A phenylalanine near the end of the target chain marks this site, lying among other aromatic rings and several lysines. The target is a lipocalin-like domain-containing protein from Flavobacterium, and its partner here is a 71-residue minibinder. Every structure and outcome below is computed, and none has been tested experimentally.

Target sequence: MKKIGLLLFVLLLISCHSNVKKEDVTKLNGYWEIKQVKFSTGKTKDYKVNETIDYFELKDKHGFRQKVMPQFDGKFQTNGIRENIKVIEKNNAVFIEYNTKFGKWKEEIITIDDSTLVLKNKEKIEYTYKKFKPFSFK

Starting binder: DDDEVLEARFVVHYKDEDDDEYAASSPNLRFKDEDEILDYIEELLEKLSKVDFEYGEPYVVQYVKRVPKGQ

A model of the two together, with the target as the first chain:
Amino acid sequence: MKKIGLLLFVLLLISCHSNVKKEDVTKLNGYWEIKQVKFSTGKTKDYKVNETIDYFELKDKHGFRQKVMPQFDGKFQTNGIRENIKVIEKNNAVFIEYNTKFGKWKEEIITIDDSTLVLKNKEKIEYTYKKFKPFSFK
Amino acid sequence: DDDEVLEARFVVHYKDEDDDEYAASSPNLRFKDEDEILDYIEELLEKLSKVDFEYGEPYVVQYVKRVPKGQ
Repeated sequence: MKKIGLLLFVLLLISCHSNVKKEDVTKLNGYWEIKQVKFSTGKTKDYKVNETIDYFELKDKHGFRQKVMPQFDGKFQTNGIRENIKVIEKNNAVFIEYNTKFGKWKEEIITIDDSTLVLKNKEKIEYTYKKFKPFSFK
Repeated sequence: DDDEVLEARFVVHYKDEDDDEYAASSPNLRFKDEDEILDYIEELLEKLSKVDFEYGEPYVVQYVKRVPKGQ
């Protein structure tokens, strides 16, 4: 009886795995819709729906962010403007560094999972995004 | 008049399980008159009726303006 109980306990421990930071960064890829801006004062601005959303493409810690409009056919319309990005790790934190002709800045990735992205800038403003969920015609 | 057409764009709004809204658009489309727009909307609504929107009925917002034919 005790040996069987120990075996089941060991099997449960083996099945409890978690993935951390580097796997989380690859989750940046895709389409994200701004949901909330939280200011350093604690005041928030909430967004119900946006016709324009953010597309992130990341390969080997380099890529771009681009504004896109989801279309009926599952495609995304864009004006062709890309903001170059680079993912940087520093002091156990992960940042997105933006490098454009209009400026260079960075945001810390506070949260990233399959549905939620939270970015924080140097002014301590937090931007909460949700993963875009498309529909399709049959 | 004879040198103008209607330009329209249609946006479908739909929801997820958290009551959050999403939008998807048509491109800007050209129509001779309002009757052609109504025909397009009827076809669009028919196509939408065949989609399983899990968390409520979608709705359509339209944007319409008159433009010169050369634009």

That phenylalanine is the target's Phe135, and the binder meets it with Val12, Tyr14, Ala24, Leu48 and Phe53. The binder's second strand makes backbone hydrogen bonds to target Pro70 and Phe72, while its helix covers target Phe137. Each mutant is built from the working design, the best so far, and all swaps are in the binder.

The A24I+S26L mutant is predicted to bind far less avidly than the working design. Ala24, in the second strand, sits against target Pro70 and Phe135, and loop residue Ser26 against target Phe72. Larger hydrophobic groups might seem to suit these neighbors, but the mutant cannot be placed reliably, perhaps because their shapes do not fit.

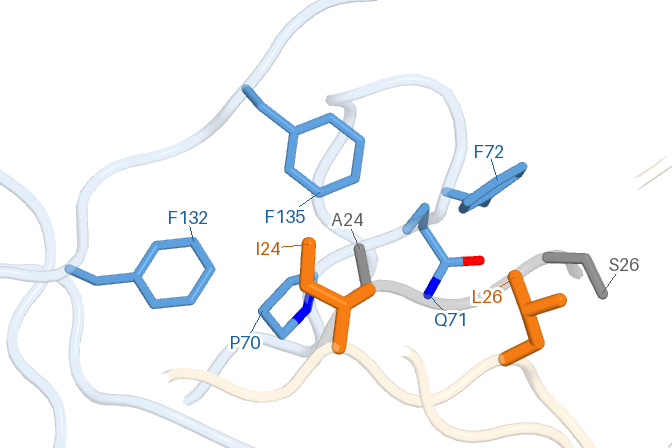
A24I+S26L near target Pro70, Phe72 and Phe135, with old side chains gray, new ones orange and target residues blue. Each close-up shows one of several predicted models, with close polar atoms joined by dashes; some don't hold up in repeat predictions, and the text doesn't count them.

For Y22D+S26M+K47I, predicted affinity is much lower. Tyr22, in the second strand, lies against target Phe132 and Lys133, and aspartate cannot offer the same broad surface. The contacts of Ser26 with target Phe72 and helix residue Lys47 with target Phe137 are also at stake, so blame is hard to assign.

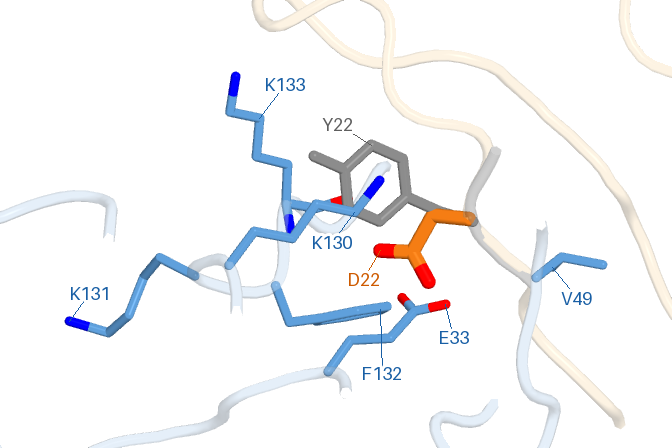
Y22D, overlaid on the working design's pose, near target Phe132 and Lys133.

With A23R+A24P+F53Y, expected affinity falls sharply. The two alanines touch target Glu51, Pro70 and Phe135, and loop residue Phe53 also meets Phe135. Proline lacks a backbone NH and may distort the pairing strand, though three simultaneous swaps leave that unproven.

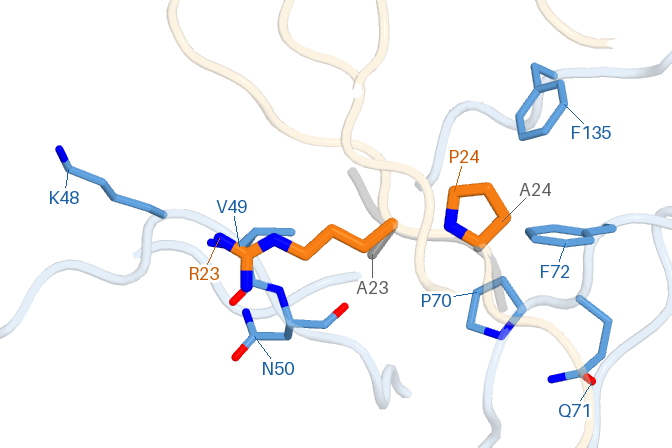
A23R+A24P, overlaid on the working design's pose, near target Val49, Pro70 and Phe135.

R9N+V11Q+A23F underperforms the working design in the prediction. In the first strand, Asn9 gives up the salt bridge to target Glu51, and Gln11 leaves Glu51 to merely brush target Val49 and Asn50. Phe23 spreads over target Glu33, Asn50 through Ile53, and Pro70, but binder Tyr63 loses its hydrogen bond to Glu51. The added surface apparently cannot repay the lost polar contacts.

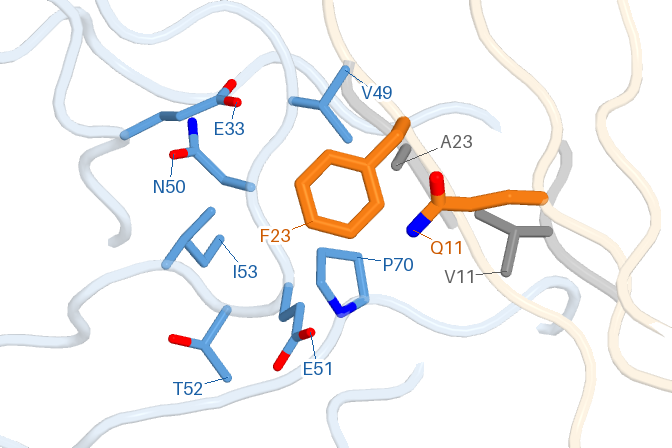
A23F+V11Q beside target Val49, Asn50, Glu51 and Pro70.

R9L+E21L+K47I is expected to bind far more weakly. Leucine cannot replace the charge pairing between Arg9 and target Glu51, which is one plausible cost. Glu21, on the second strand beside target Val49, and Lys47 also turn hydrophobic, and no dependable binding mode emerges.

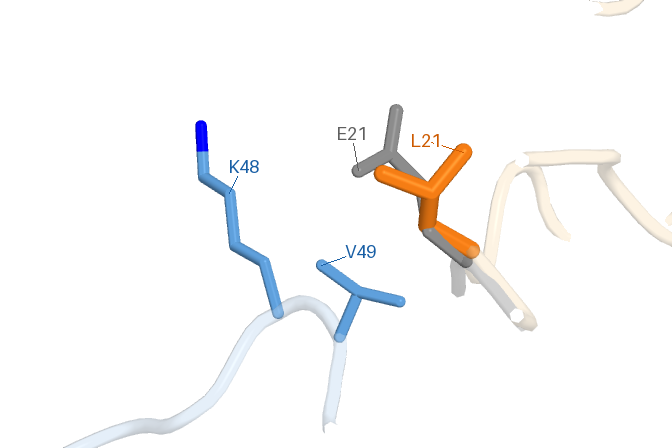
E21L beside target Lys48 and Val49.

For Y22I+V51I+D52P, modelled affinity is much lower. Again the ring against target Phe132 and Lys133 is removed. In the loop after the helix, Val51 touches target Phe137 and Asp52 grazes target Lys138, so a proline there could also reshape the binder's edge.

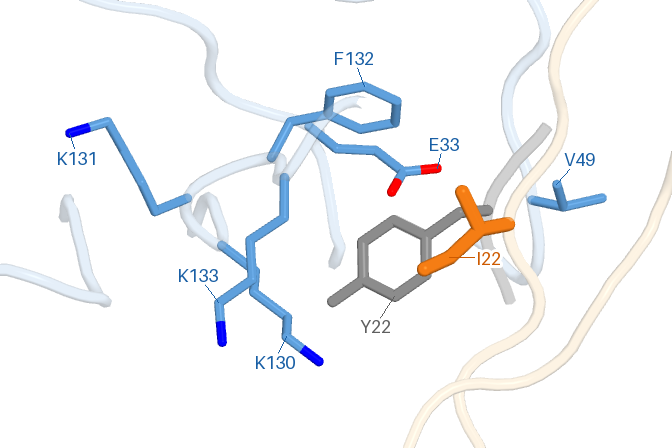
Y22I near target Phe132 and Lys133.

With E21K+K47M+D52S, predicted affinity drops steeply. The contacts concerned are with target Val49, Phe137 and, marginally, Lys138. Removing two acids and placing a lysine near target Lys48 may suit this lysine-rich surface poorly.

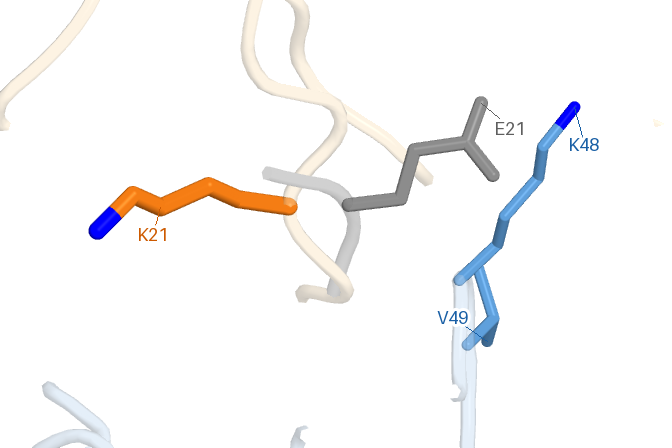
E21K beside target Lys48 and Val49.

F10A+A23L+K47F is computed to fall far short of the working design. Phe10, in the first strand, only skims target Phe72, so its loss may matter more to the binder's own fold. Bulk is also added beside target Glu51 and Phe137, and the uncertain placement leaves the cause open.

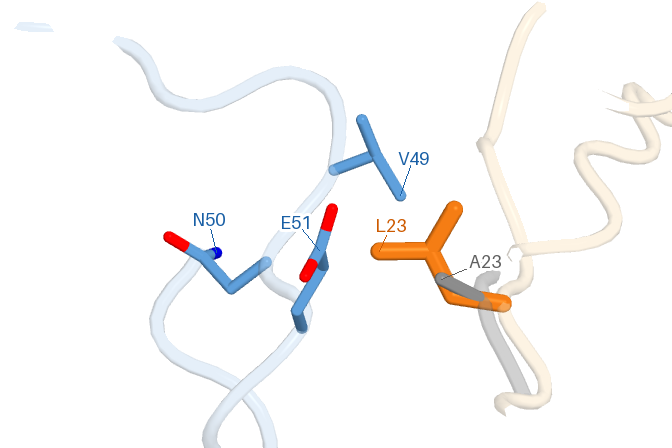
A23L, overlaid on the working design's pose, near target Asn50 and Glu51.

R9H+Y14V+Y22V is predicted to bind far less avidly. Tyr14, in the first strand, hydrogen-bonds to the backbone of target Lys133 and lies along Lys133, Pro134 and Phe135. Valine has neither its hydroxyl nor its reach, and the Tyr22 ring and Arg9 charge go as well.

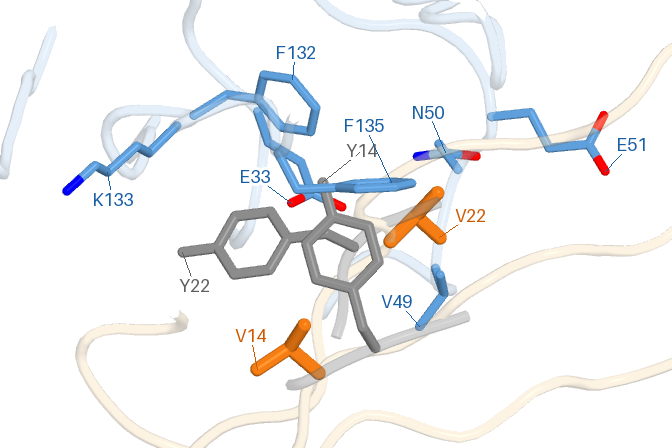
Y14V+Y22V near target Phe132, Lys133 and Phe135.

For E21K+A23D, expected affinity is much lower. The old side chains touch target Val49 and Glu51. The new ones would put lysine near target Lys48 and aspartate near Glu51, so repulsion between like charges is a reasonable suspect.

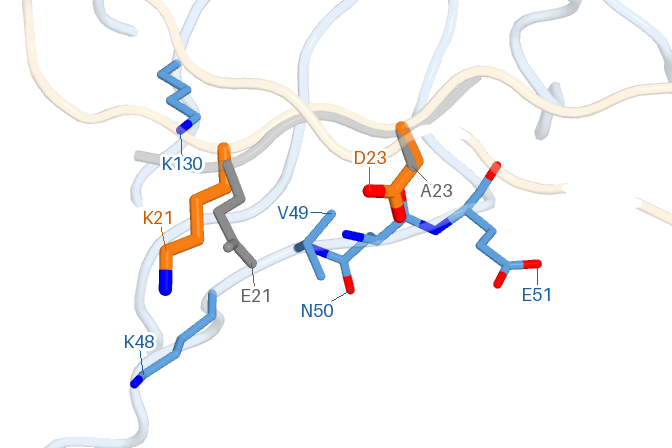
E21K+A23D, overlaid on the working design's pose, near target Lys48 and Glu51.

With D16W+D20E+G70N, predicted affinity rises. At the end of the first strand, Trp16 trades a salt bridge to target Lys133 for contact with target Pro134 and Phe135, while binder Asp18 picks up Lys133. The longer Glu20, in the second strand, pairs with target Lys35 as well as Lys130, and binder Glu21 and Tyr22 gain hydrogen bonds to target Lys130 and Lys131. Loop residue Asn70 makes no lasting contact. No single swap can take the credit, and all three enter the working design.

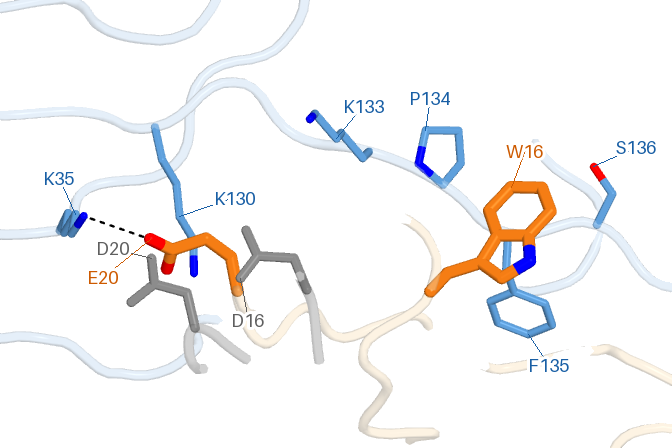
D16W+D20E near target Lys35, Lys130, Pro134 and Phe135.

V12L+W16R+P27S badly underperforms this new working design in the prediction. Val12, in the first strand, fits against target Phe72 and Phe135, where leucine may crowd. Arg16 replaces a ring with positive charge near target Lys133, while loop residue Pro27 had only grazed target Gln71.

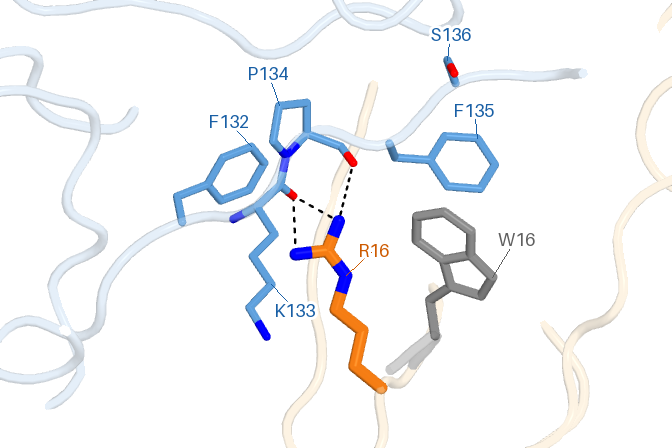
W16R near target Lys133, Pro134 and Phe135.

W16D+E20D+A24Q is predicted to bind more avidly than the working design. Two swaps restore the starting aspartates, with Asp16 bridging to target Lys133 and Asp20 to target Lys35. Ala24 had been touching target Pro70 and Phe72, whereas Gln24 reaches Pro70, Phe132, Pro134 and Phe135 and hydrogen-bonds to the backbones of Gln71 and Phe135. Its amide thus links two stretches of the target, a plausible source of the gain, though it is not tested alone. This becomes the working design, with Asn70 retained.

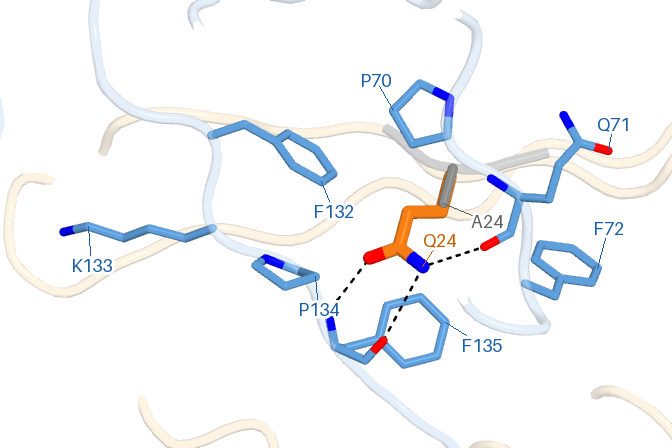
A24Q among target Pro70, Gln71, Phe132 and Phe135.

For E21L+K47R+V51N, modelled affinity is lower. Leu21 still touches target Lys48 and Val49 but loses the salt bridge to Lys48, and its backbone hydrogen bond moves from target Lys130 to Lys35. Arg47 stays against target Phe137. Asn51 gains hydrogen bonds to the backbones of target Ser136 and Lys138 but leaves Phe135, and the exchanges seem a poor trade overall.

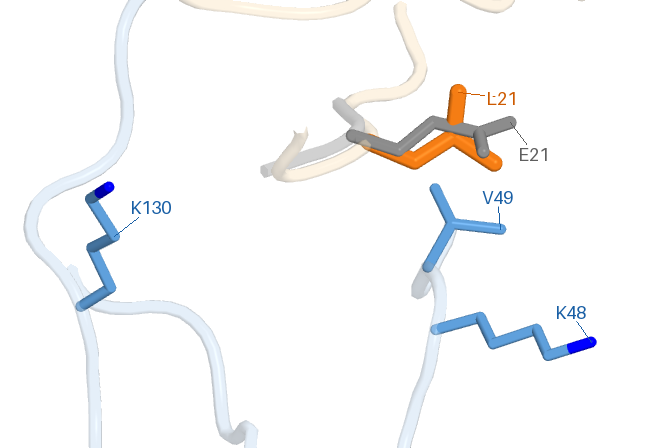
E21L near target Lys48, Val49 and Lys130.

With R9M+Y14D+V51G, expected affinity falls sharply. The swaps remove the charge facing target Glu51, the ring along target Lys133 to Phe135, and the valine touching target Phe135 and Phe137. Any of these losses could explain why the mutant has no settled position.

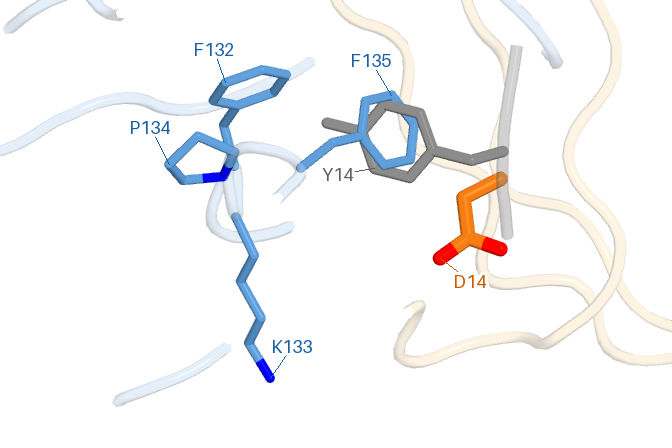
Y14D near target Lys133, Pro134 and Phe135.

D20E+Q24Y+K47M is predicted to perform far worse than the working design. Glu20, near target Lys35, has already appeared in an improved mutant, which turns suspicion toward the other swaps. A rigid tyrosine probably cannot reproduce the Gln24 hydrogen bonds to target Gln71 and Phe135, although Met47 near target Phe137 may contribute.

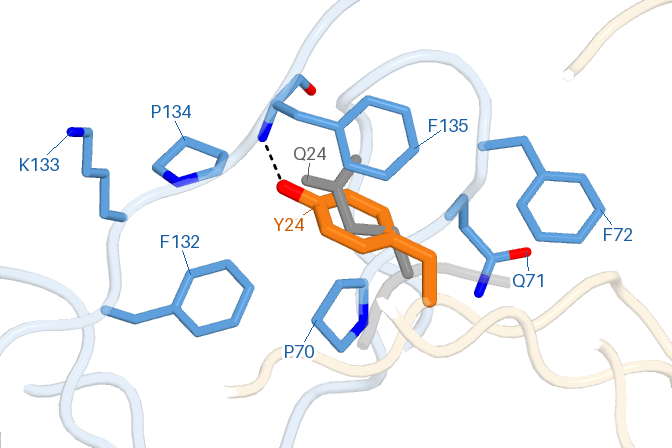
Q24Y among target Pro70, Gln71, Phe132 and Phe135.

L45E+Y59R is expected to bind more avidly. Neither position, one in the helix and one in the fourth strand, holds a steady target contact before or after. Elsewhere, binder Ala23 and Tyr63 regain contact with target Glu51, including the Tyr63 hydrogen bond. The effect is presumably indirect, and both swaps join the working design.

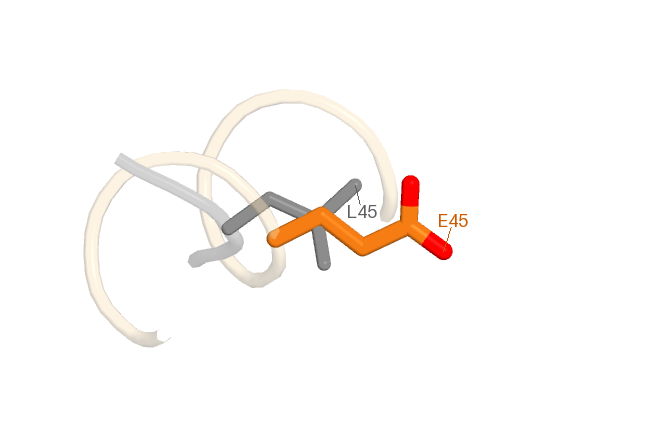
L45E, with no target residue close enough to be drawn.

For A23L+S25K+F53L, computed affinity is much lower. Ser25, in the second strand, pairs its backbone with target Pro70 and Phe72 and also hydrogen-bonds to target Gln71, an arrangement that a long lysine may upset. The mutant also adds bulk beside target Glu51 and removes a ring from target Phe135.

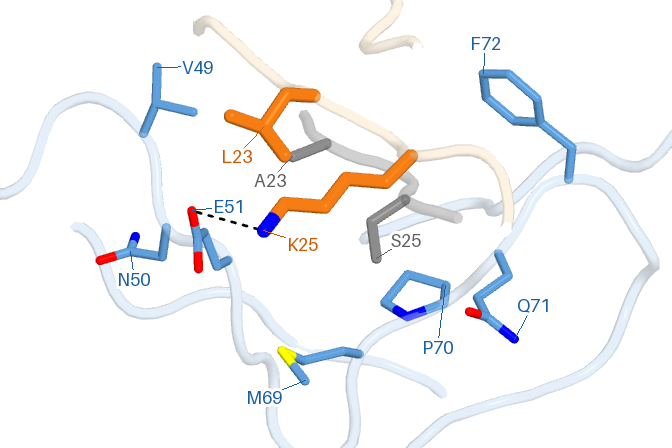
A23L+S25K near target Glu51, Pro70, Gln71 and Phe72.

With Y22T+A23N+F53H, predicted affinity drops steeply. Threonine is probably too short to cover target Lys130, Phe132 and Lys133 as Tyr22 does. Asn23 is larger than the alanine beside target Glu51, and His53 is a more polar partner for target Phe135, so the cause may be shared.

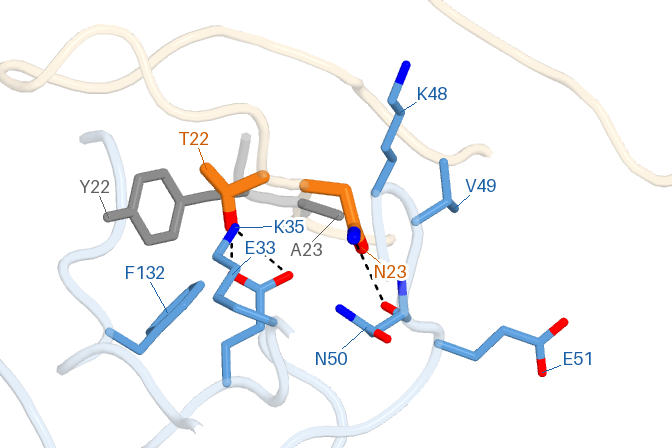
Y22T+A23N near target Glu51 and Phe132.

The best design overall is the L45E+Y59R mutant, which differs from the start by A24Q+L45E+Y59R+G70N. Its interface is modelled with confidence, and it is predicted to bind far better than the starting binder.

Final binder: DDDEVLEARFVVHYKDEDDDEYAQSSPNLRFKDEDEILDYIEELEEKLSKVDFEYGEPRVVQYVKRVPKNQ

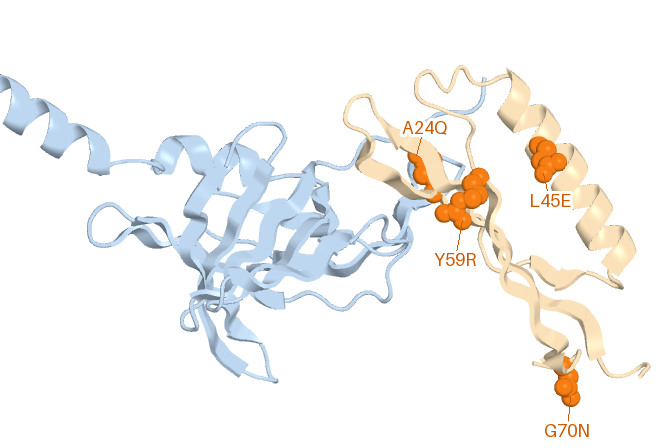
The final complex, with the target pale blue, the binder pale orange and side chains that differ from the start as orange spheres.

Because the swaps come in groups, the lessons for single positions are inferences. The predictions favor a binder that surrounds target Phe72, Phe135 and Phe137 with hydrophobic side chains, here Val12, Leu44, Leu48, Val51 and Phe53, plus the stalk of Lys47. They favor tyrosines at binder positions 14 and 22 along the target's Phe132 to Phe135 stretch, a glutamine at 24 that reaches the backbone on both sides, and a small serine at 25 where the chains pair.

Around this center, the predictions favor acids at binder positions 16, 17, 20 and 21 facing the target's lysines, although tryptophan is also accommodated at 16. Target Glu51 is best served by binder Arg9 and Tyr63, with alanine at 23. The changes to avoid are shrinking the two central tyrosines, enlarging position 23, putting proline in the pairing strand, bringing like charges together, and adding hydrophobic bulk simply because an aromatic ring is nearby.